# Minibinder variants against bacterial holo-[acyl-carrier-protein] synthase

A tyrosine on a β-strand, offering both an aromatic ring and a hydrogen-bonding hydroxyl, is the most distinctive residue of this site on bacterial holo-[acyl-carrier-protein] synthase. The binder was a helical miniprotein of 65 residues.

Target sequence: MIFGIGADIVAVERFKKLKDKEEFLAQFLSSDELSHAPKINRDLFYASLFAVKESVLKALGCGLSRGSYWHDIRVTKDIRVSFSGRLLEMLPAGGGHSIHASVSEAGEFAVAYVIIENINK

Starting binder: MEERLRKSLEGLSPEDQKPLFPLFMNFLKSAGKAGKKIGANASDVVELVFRLLQDEIEKVKAERN

Predicted starting complex, target first:
């Protein structure tokens, strides 16, 4: 059963214009996630992960500030998403969950969707 | 769905619409396939994702204005 769906569009330009880029990136990405950044098109990579994490928070129904749960969402290089910490508490107790994420990029945009399903229903 | 997406993109520049239209069409197809994979109704999943996408498109328009 679908628990929630989220989607997000992120303009790459947003990252190109950042004054305090490293500080901003550290607020939503772990050092491990940052280590996956490619040699070229790094801003597109950052925009893609931002879109995925925003979509997760939307799928959970979280109207949270960017600093609350960003580090509880882990995204691998192949866009596998997992939760930890306080975000696990937002899911129904006693059940498993599955997360289906996709990201696409074209030009100056990254777009993502996230579908969270409850396995026990 | 194609016509609805084109209408949603109206107001963005042609430069933005050209790459975004095929991107979003593929994105919606991917959502439908994911819906089928988890045993959900593909059309319902596509509709939900499309409505969320429309809200995000309006934000992009506001930023570009």
């Amino acid at each position: 059963m679908i628990f929630g769906i989220g989607a997000d569009i992120v303009a790459v330009e947003r990252f190109k214009k950042l004054k305090d880029k490293e500080e901003f990136l550290a607020q939503f990405l772990s050092s491990d996630e940052l280590s996956h950044a490619p040699k070229i098109n790094r801003d597109l990579f950052y925009a893609s992960l931002f879109a995925v994490k925003e979509s997760v928070l939307k799928a959970l129904g979280c109207g949270l500030s960017r600093g609350s749960y960003w580090h509880d969402i882990r995204v691998t290089k192949d866009i596998r998403v997992s939760f930890s910490g306080r975000l696990l508490e937002m899911l129904p107790a006693g059940g498993g969950h599955s997360i289906h994420a996709s990201v696409s990029e074209a030009g100056e945009f990254a777009v993502a969707y996230v579908i969270i399903e409850n396995i026990n229903k | 769905m194609e016509e609805r997406l084109r209408k949603s993109l109206e107001g963005l520049s042609p430069e933005d619409q050209k790459p975004l239209f095929p991107l979003f069409m593929n994105f919606l197809k991917s959502a439908g396939k994911a819906g089928k994979k988890i045993g959900a109704n593909a059309s319902d999943v596509v509709e939900l994702v499309f409505r969320l996408l429309q809200d995000e498109i309006e934000k992009v328009k506001a930023e570009r204005n």

At the start, binder helix 2 lay across that tyrosine, target Y113, reaching from target F109 to I2. Helix 3 followed the target strand from I5 to I9 and met target K58 and E13. All structures and effects on binding described here are a prediction model's estimates, and none was measured. Each variant was made by mutating the current lead, initially the starting binder, and was compared with it.

## 1. L48I

L48I, in helix 3, left the modelled interaction essentially unchanged. Leucine and isoleucine both rested against target I5, so moving the branch point of this hydrophobic side chain seemed to matter little. The starting binder remained the current lead.

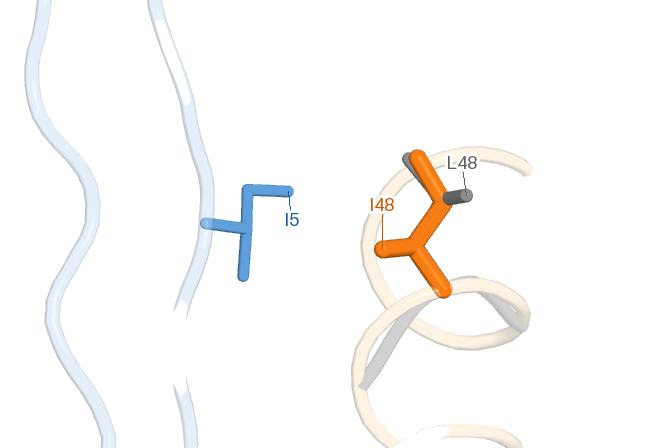
L48I beside target I5, with the old side chain in gray, the new one in orange and the target in blue. In every panel, a dashed line is a polar contact in that particular model; the text follows the consensus of the predictions, so the two can differ.

## 2. K59Y and R64L

With K59Y and R64L, near the end of helix 3, the modelled interaction was about as strong as before. Y59 removed a positive charge near target K58 but found no stable partner. L64 exchanged a salt bridge with target E13 for hydrophobic contact with target F109. Gains and losses may have cancelled, or each may have been small. Neither mutation was kept.

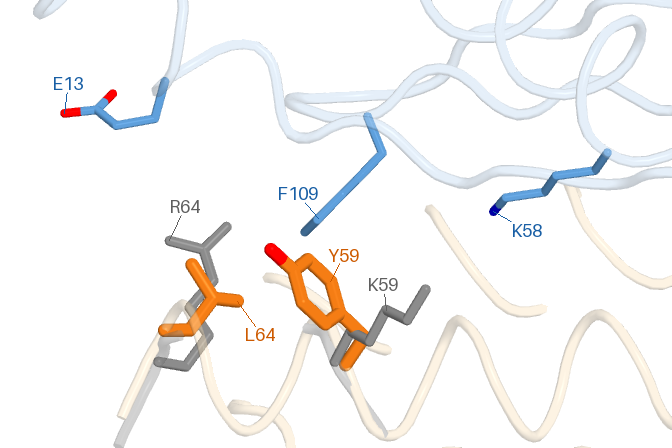
K59Y and R64L with target E13, K58 and F109.

## 3. A34K and I38V

The helix 2 pair A34K and I38V made no appreciable difference to the modelled interaction. The longer K34 stayed against target Y113 and also reached H100. V38 retained the isoleucine's contacts with target I2, H100 and E117, and binder A40 came against target I2. A smaller hydrophobic residue thus appeared adequate at position 38, at least in this pairing. The current lead stayed the same.

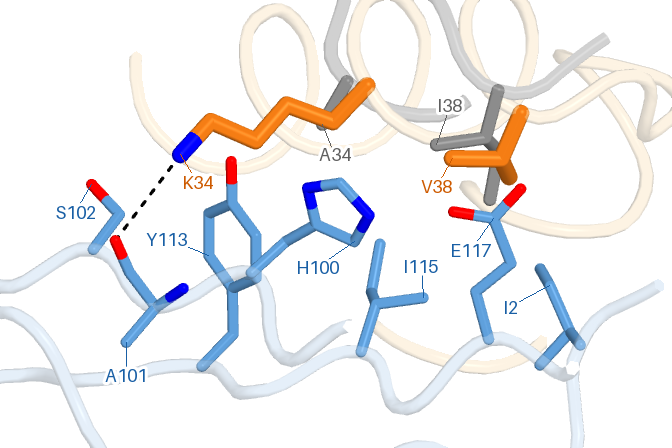
A34K and I38V among target residues including I2, H100, Y113 and E117.

## 4. S30Y

S30Y, in helix 2, weakened the modelled interaction and was dropped. The serine had sat against target Y113, hydrogen bonding to it through both side chain and backbone. The variant could not be placed reliably on the target, so its contacts were unknown. A bulky ring plausibly did not fit where serine had approached so closely.

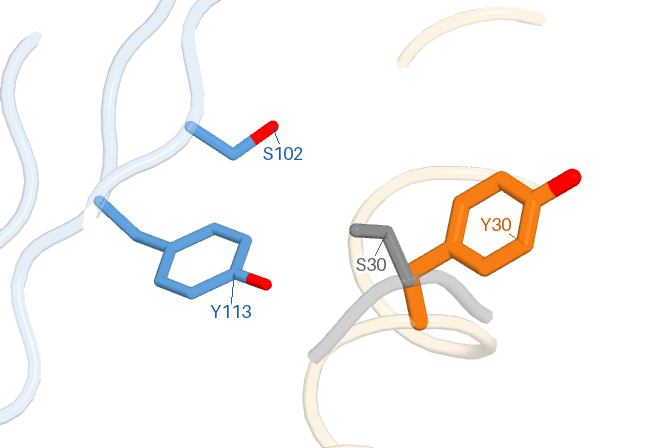
S30Y with target S102 and Y113.

## 5. I38N

The modelled interaction became weaker with I38N, which was not kept. Isoleucine at this helix 2 position had touched target I2, H100 and E117, whereas the variant had no dependable binding geometry. Asparagine is similar in size but polar, and was probably a poor partner for the hydrocarbon side chain of target I2.

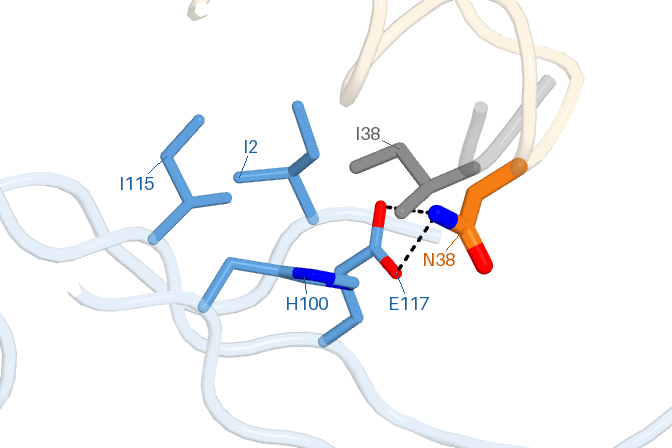
I38N with target I2, H100, I115 and E117.

## 6. L52Y

After L52Y, in helix 3, the modelled interaction held roughly level. Leucine had covered target I5, G6 and A7. Tyrosine kept G6 and A7 but traded I5 for K58, while binder A40 gained contact with target I2. There seemed to be room for a ring over these small target residues, but no net benefit, and leucine was retained.

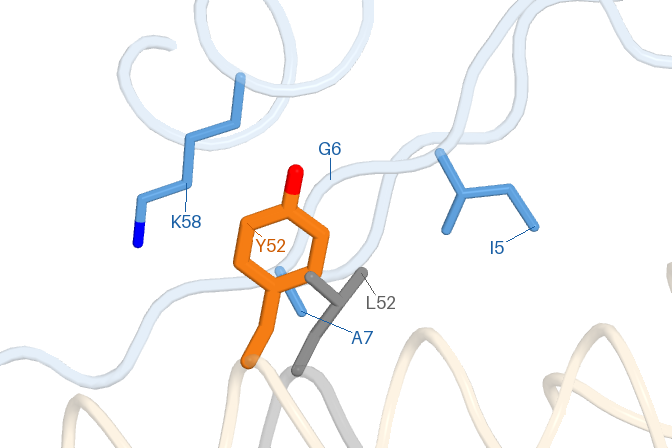
L52Y with target I5, G6, A7 and K58.

## 7. S30F

S30F gave a weaker modelled interaction and was set aside. Phenylalanine has no hydroxyl to replace the serine's side-chain hydrogen bond to target Y113, and the binder's placement again became uncertain. Because tyrosine had also fared poorly despite its hydroxyl, bulk was the likelier shared problem.

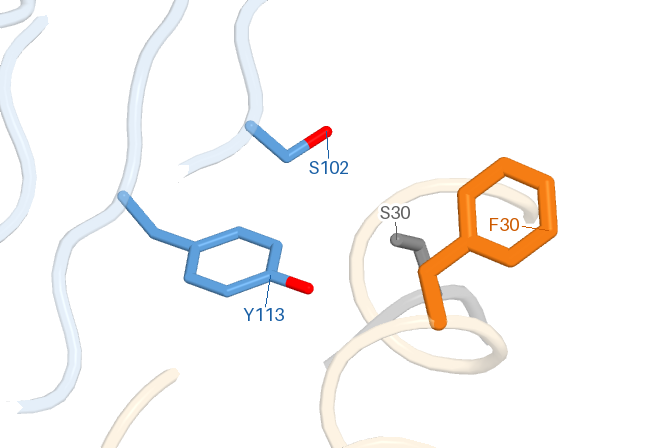
S30F with target S102 and Y113.

## 8. F24V

F24V, in helix 2, made the modelled interaction much stronger. Phenylalanine had pressed against target I9 and V111, while valine had no persistent target contact. New contacts appeared elsewhere: binder A40 with target I2, binder V45 with target I5, and binder L53 with target A7. The large ring may have propped the binder away from the sheet, so that removing it let other residues settle. This variant became the current lead.

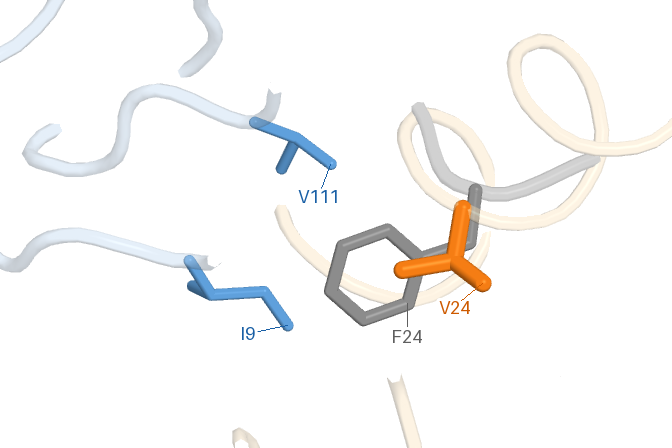
F24V with target I9 and V111.

## 9. A34T and L48R

Together, A34T and L48R strengthened the modelled interaction. Alanine had simply touched target Y113, whereas T34 hydrogen bonded to it and lay against target H100 and I115. R48 kept the contact with target I5, presumably through its aliphatic stem. Binder V60 gained target I9, while binder V45 and L53 lost target I5 and V111, respectively. Threonine's fuller fit was a plausible cause, but neither mutation was tested alone. Both entered the current lead.

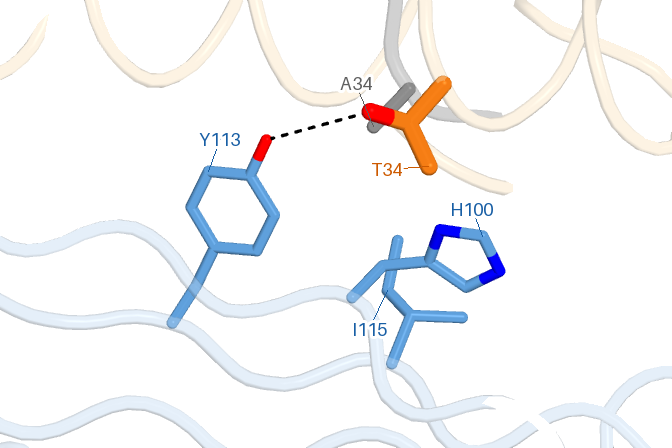
A34T with target H100, Y113 and I115.

## 10. S30Y and V60A

Combining S30Y with V60A produced a weaker modelled interaction, and the pair was discarded. Y30 kept only the backbone hydrogen bond to target Y113. In helix 3, A60 no longer reached target I9 and F109 as valine had. Neighbouring contacts rearranged, and binder R64 lost its salt bridge with target E13. The result agreed with S30Y alone, leaving the share due to V60A unresolved.

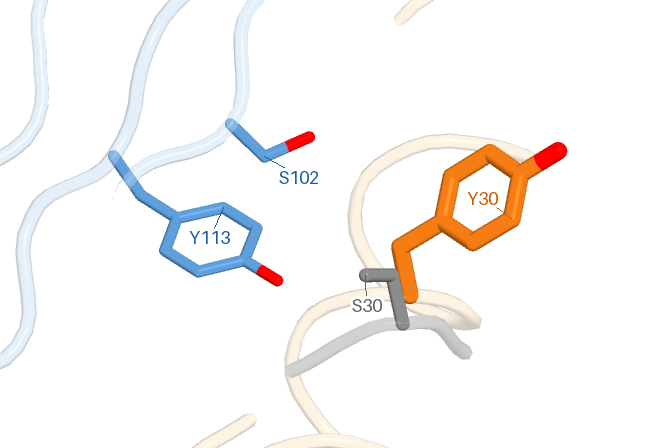
S30Y with target S102 and Y113.

## 11. V49L

The modelled interaction grew stronger with V49L, in helix 3. Valine had only grazed target I5 and Y113, but the longer leucine lay against Y113, probably filling a gap beside the ring. Binder L20 gained target A106, and binder R64 gained target F109. These gains apparently outweighed the loss of binder S30's backbone hydrogen bond and of the contacts from binder I38 and L52 to target H100 and A7, respectively. V49L joined the current lead.

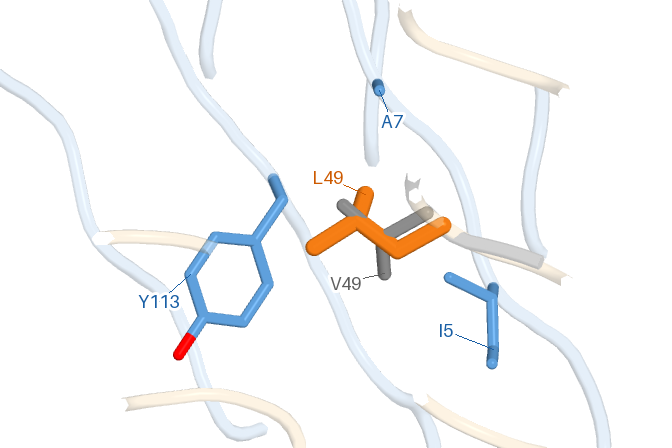
V49L with target I5, A7 and Y113.

## 12. R48W

R48W had little effect on the strength of the modelled interaction and was not adopted. Tryptophan kept the arginine's contact with target I5 and spread onto I2 and G4, but the wider coverage brought no evident advantage. Leucine, isoleucine, arginine and tryptophan had all reached I5, suggesting a permissive position.

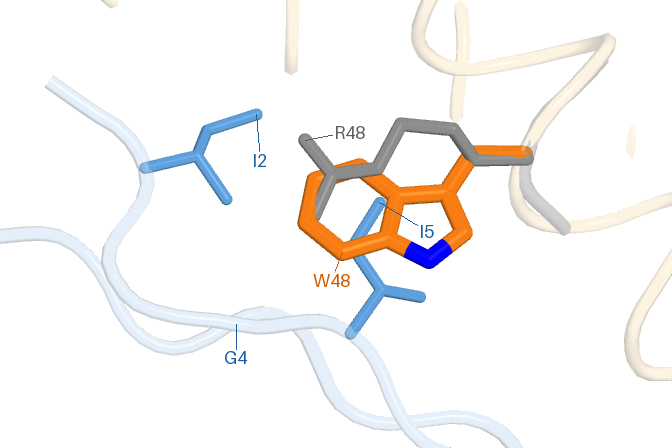
R48W with target I2, G4 and I5.

## 13. E56Q

E56Q, in helix 3, left the modelled interaction much weaker. Glutamate had formed a salt bridge with target K58 and a hydrogen bond to the backbone of target I9. Glutamine still touched target D8 and I9 but made neither bond. As the two side chains have nearly the same shape, the carboxylate appeared to be what mattered, despite its proximity to the negatively charged D8. The current lead kept E56.

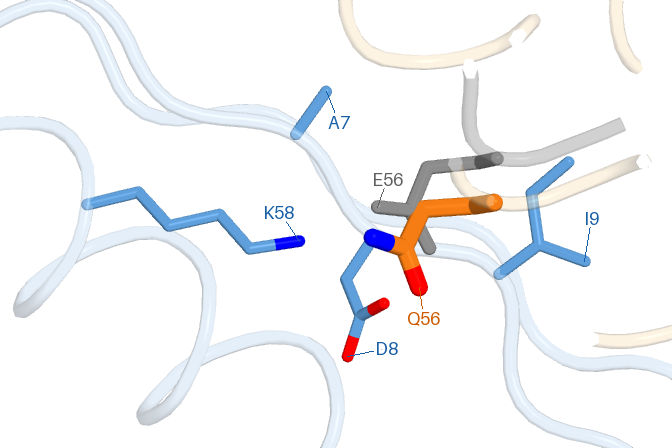
E56Q with target A7, D8, I9 and K58.

## 14. I38D

With I38D, the modelled interaction weakened sharply, and the mutation was rejected. Isoleucine had rested on target I2 and E117. Aspartate held neither contact, and binder A40 also lost target I2. A negative charge was probably ill suited to a spot between a hydrophobic and an acidic residue. Together with I38N, this pointed to a need for a nonpolar side chain.

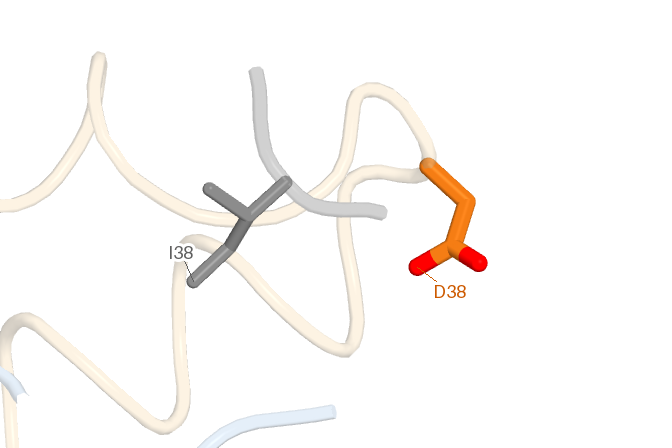
I38D, with the old binder laid onto the new pose and no target residue close enough to be drawn.

## 15. L53V and R64E

The helix 3 mutations L53V and R64E made the modelled interaction weaker. The shorter V53 only brushed target A7 and I9, which leucine had covered. E64 lost both the salt bridge with target E13, whose charge it now shared, and the contact with target F109. Either mutation could have been responsible, and neither was carried forward.

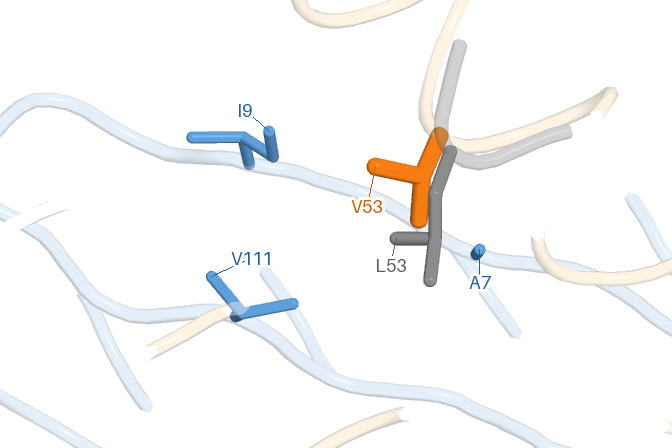
L53V with target A7, I9 and V111.

## 16. L20W

L20W, in helix 2, resulted in a weaker modelled interaction. Tryptophan kept the leucine's contacts with target A106 and F109, reached I9 and hydrogen bonded to the A106 backbone. However, binder D16, P19 and L53 lost target F109, G107 and I9, respectively. The large ring may have made its own contacts at its neighbours' expense. L20 was retained.

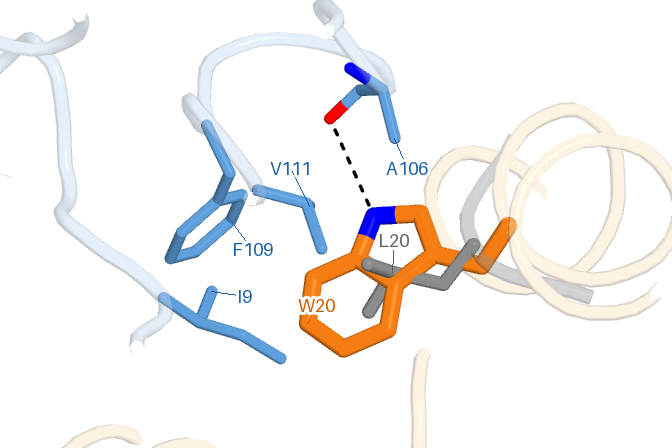
L20W with target I9, A106, F109 and V111.

## 17. T34I

The modelled interaction was about the same with T34I. In the current lead, threonine touched target H100 and I115, although its hydrogen bond to Y113 was no longer evident. Isoleucine touched all of these target residues. The similar result suggested that a β-branched side chain served here with or without a hydroxyl. T34 stayed.

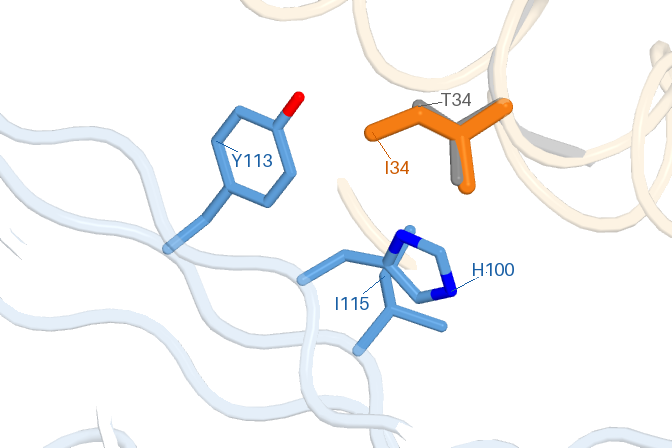
T34I with target H100, Y113 and I115.

## 18. E56F

E56F greatly weakened the modelled interaction and was not kept. The ring lay against target D8, I9 and K58, but could form neither the salt bridge with K58 nor the hydrogen bond to the I9 backbone. As with glutamine, occupying the space did not seem to compensate for losing the glutamate's polar bonds.

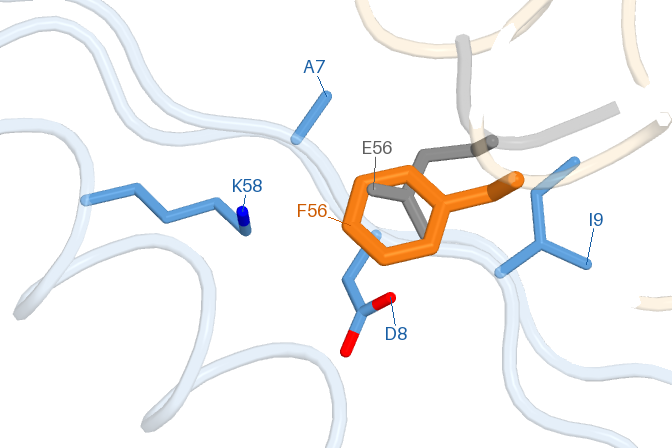
E56F with target A7, D8, I9 and K58.

## 19. P19T

P19T, early in helix 2, led to a weaker modelled interaction. Proline had fitted against target A106 and the loop residue G107, whereas threonine touched A106 and F109. Binder L20 lost target A106, and the binder A31 backbone lost a hydrogen bond to target Y113. Proline's rigid ring may have helped seat the helix against the loop. The current lead was unchanged.

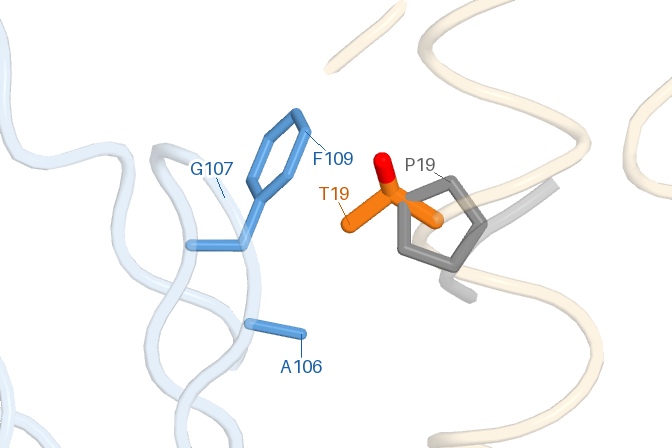
P19T with target A106, G107 and F109.

## Final design and what the predictions favor

The best design was variant 11, which carried F24V, A34T, L48R and V49L. Its modelled interaction was much stronger than that of the starting binder, and its interface was predicted with confidence.

Final binder: MEERLRKSLEGLSPEDQKPLFPLVMNFLKSAGKTGKKIGANASDVVERLFRLLQDEIEKVKAERN

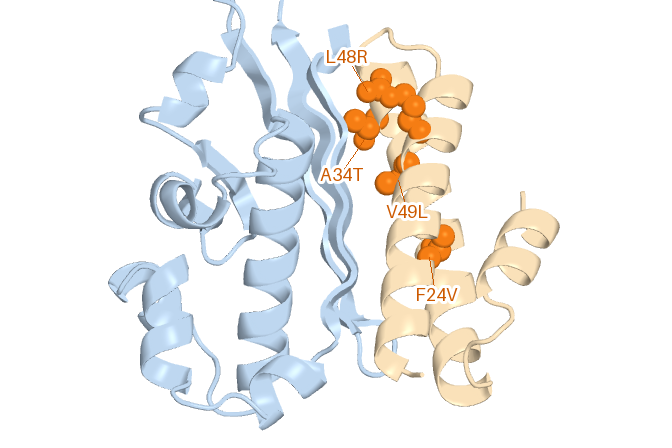
The final complex, with the target in pale blue, the binder in pale orange and the side chains that differ from the start as orange spheres.

The predictions favor a binder whose helices lie closely along the target's strands. Around target Y113, they favor a small hydrogen-bonding serine at binder position 30 and a leucine long enough to reach the ring from 49, with threonine or isoleucine at 34. Position 38 suits a branched hydrophobic residue facing target I2. Position 56 suits glutamate, which engages both target K58 and the I9 backbone. Proline at 19 and leucine at 20 fit the target surface from A106 to F109. Binder L23, F27, L53 and V60 supply further hydrophobic contact, although none was mutated alone, while positions 48 and 52 tolerate some variety.

The predictions disfavor aromatic bulk at binder positions 20, 24 and 30, polar or acidic residues at 38, and loss of the carboxylate at 56. Above all, they favor the fit of the whole binder over the contacts of any one residue: the largest predicted gain came from a valine at 24 that made no lasting contact with the target itself.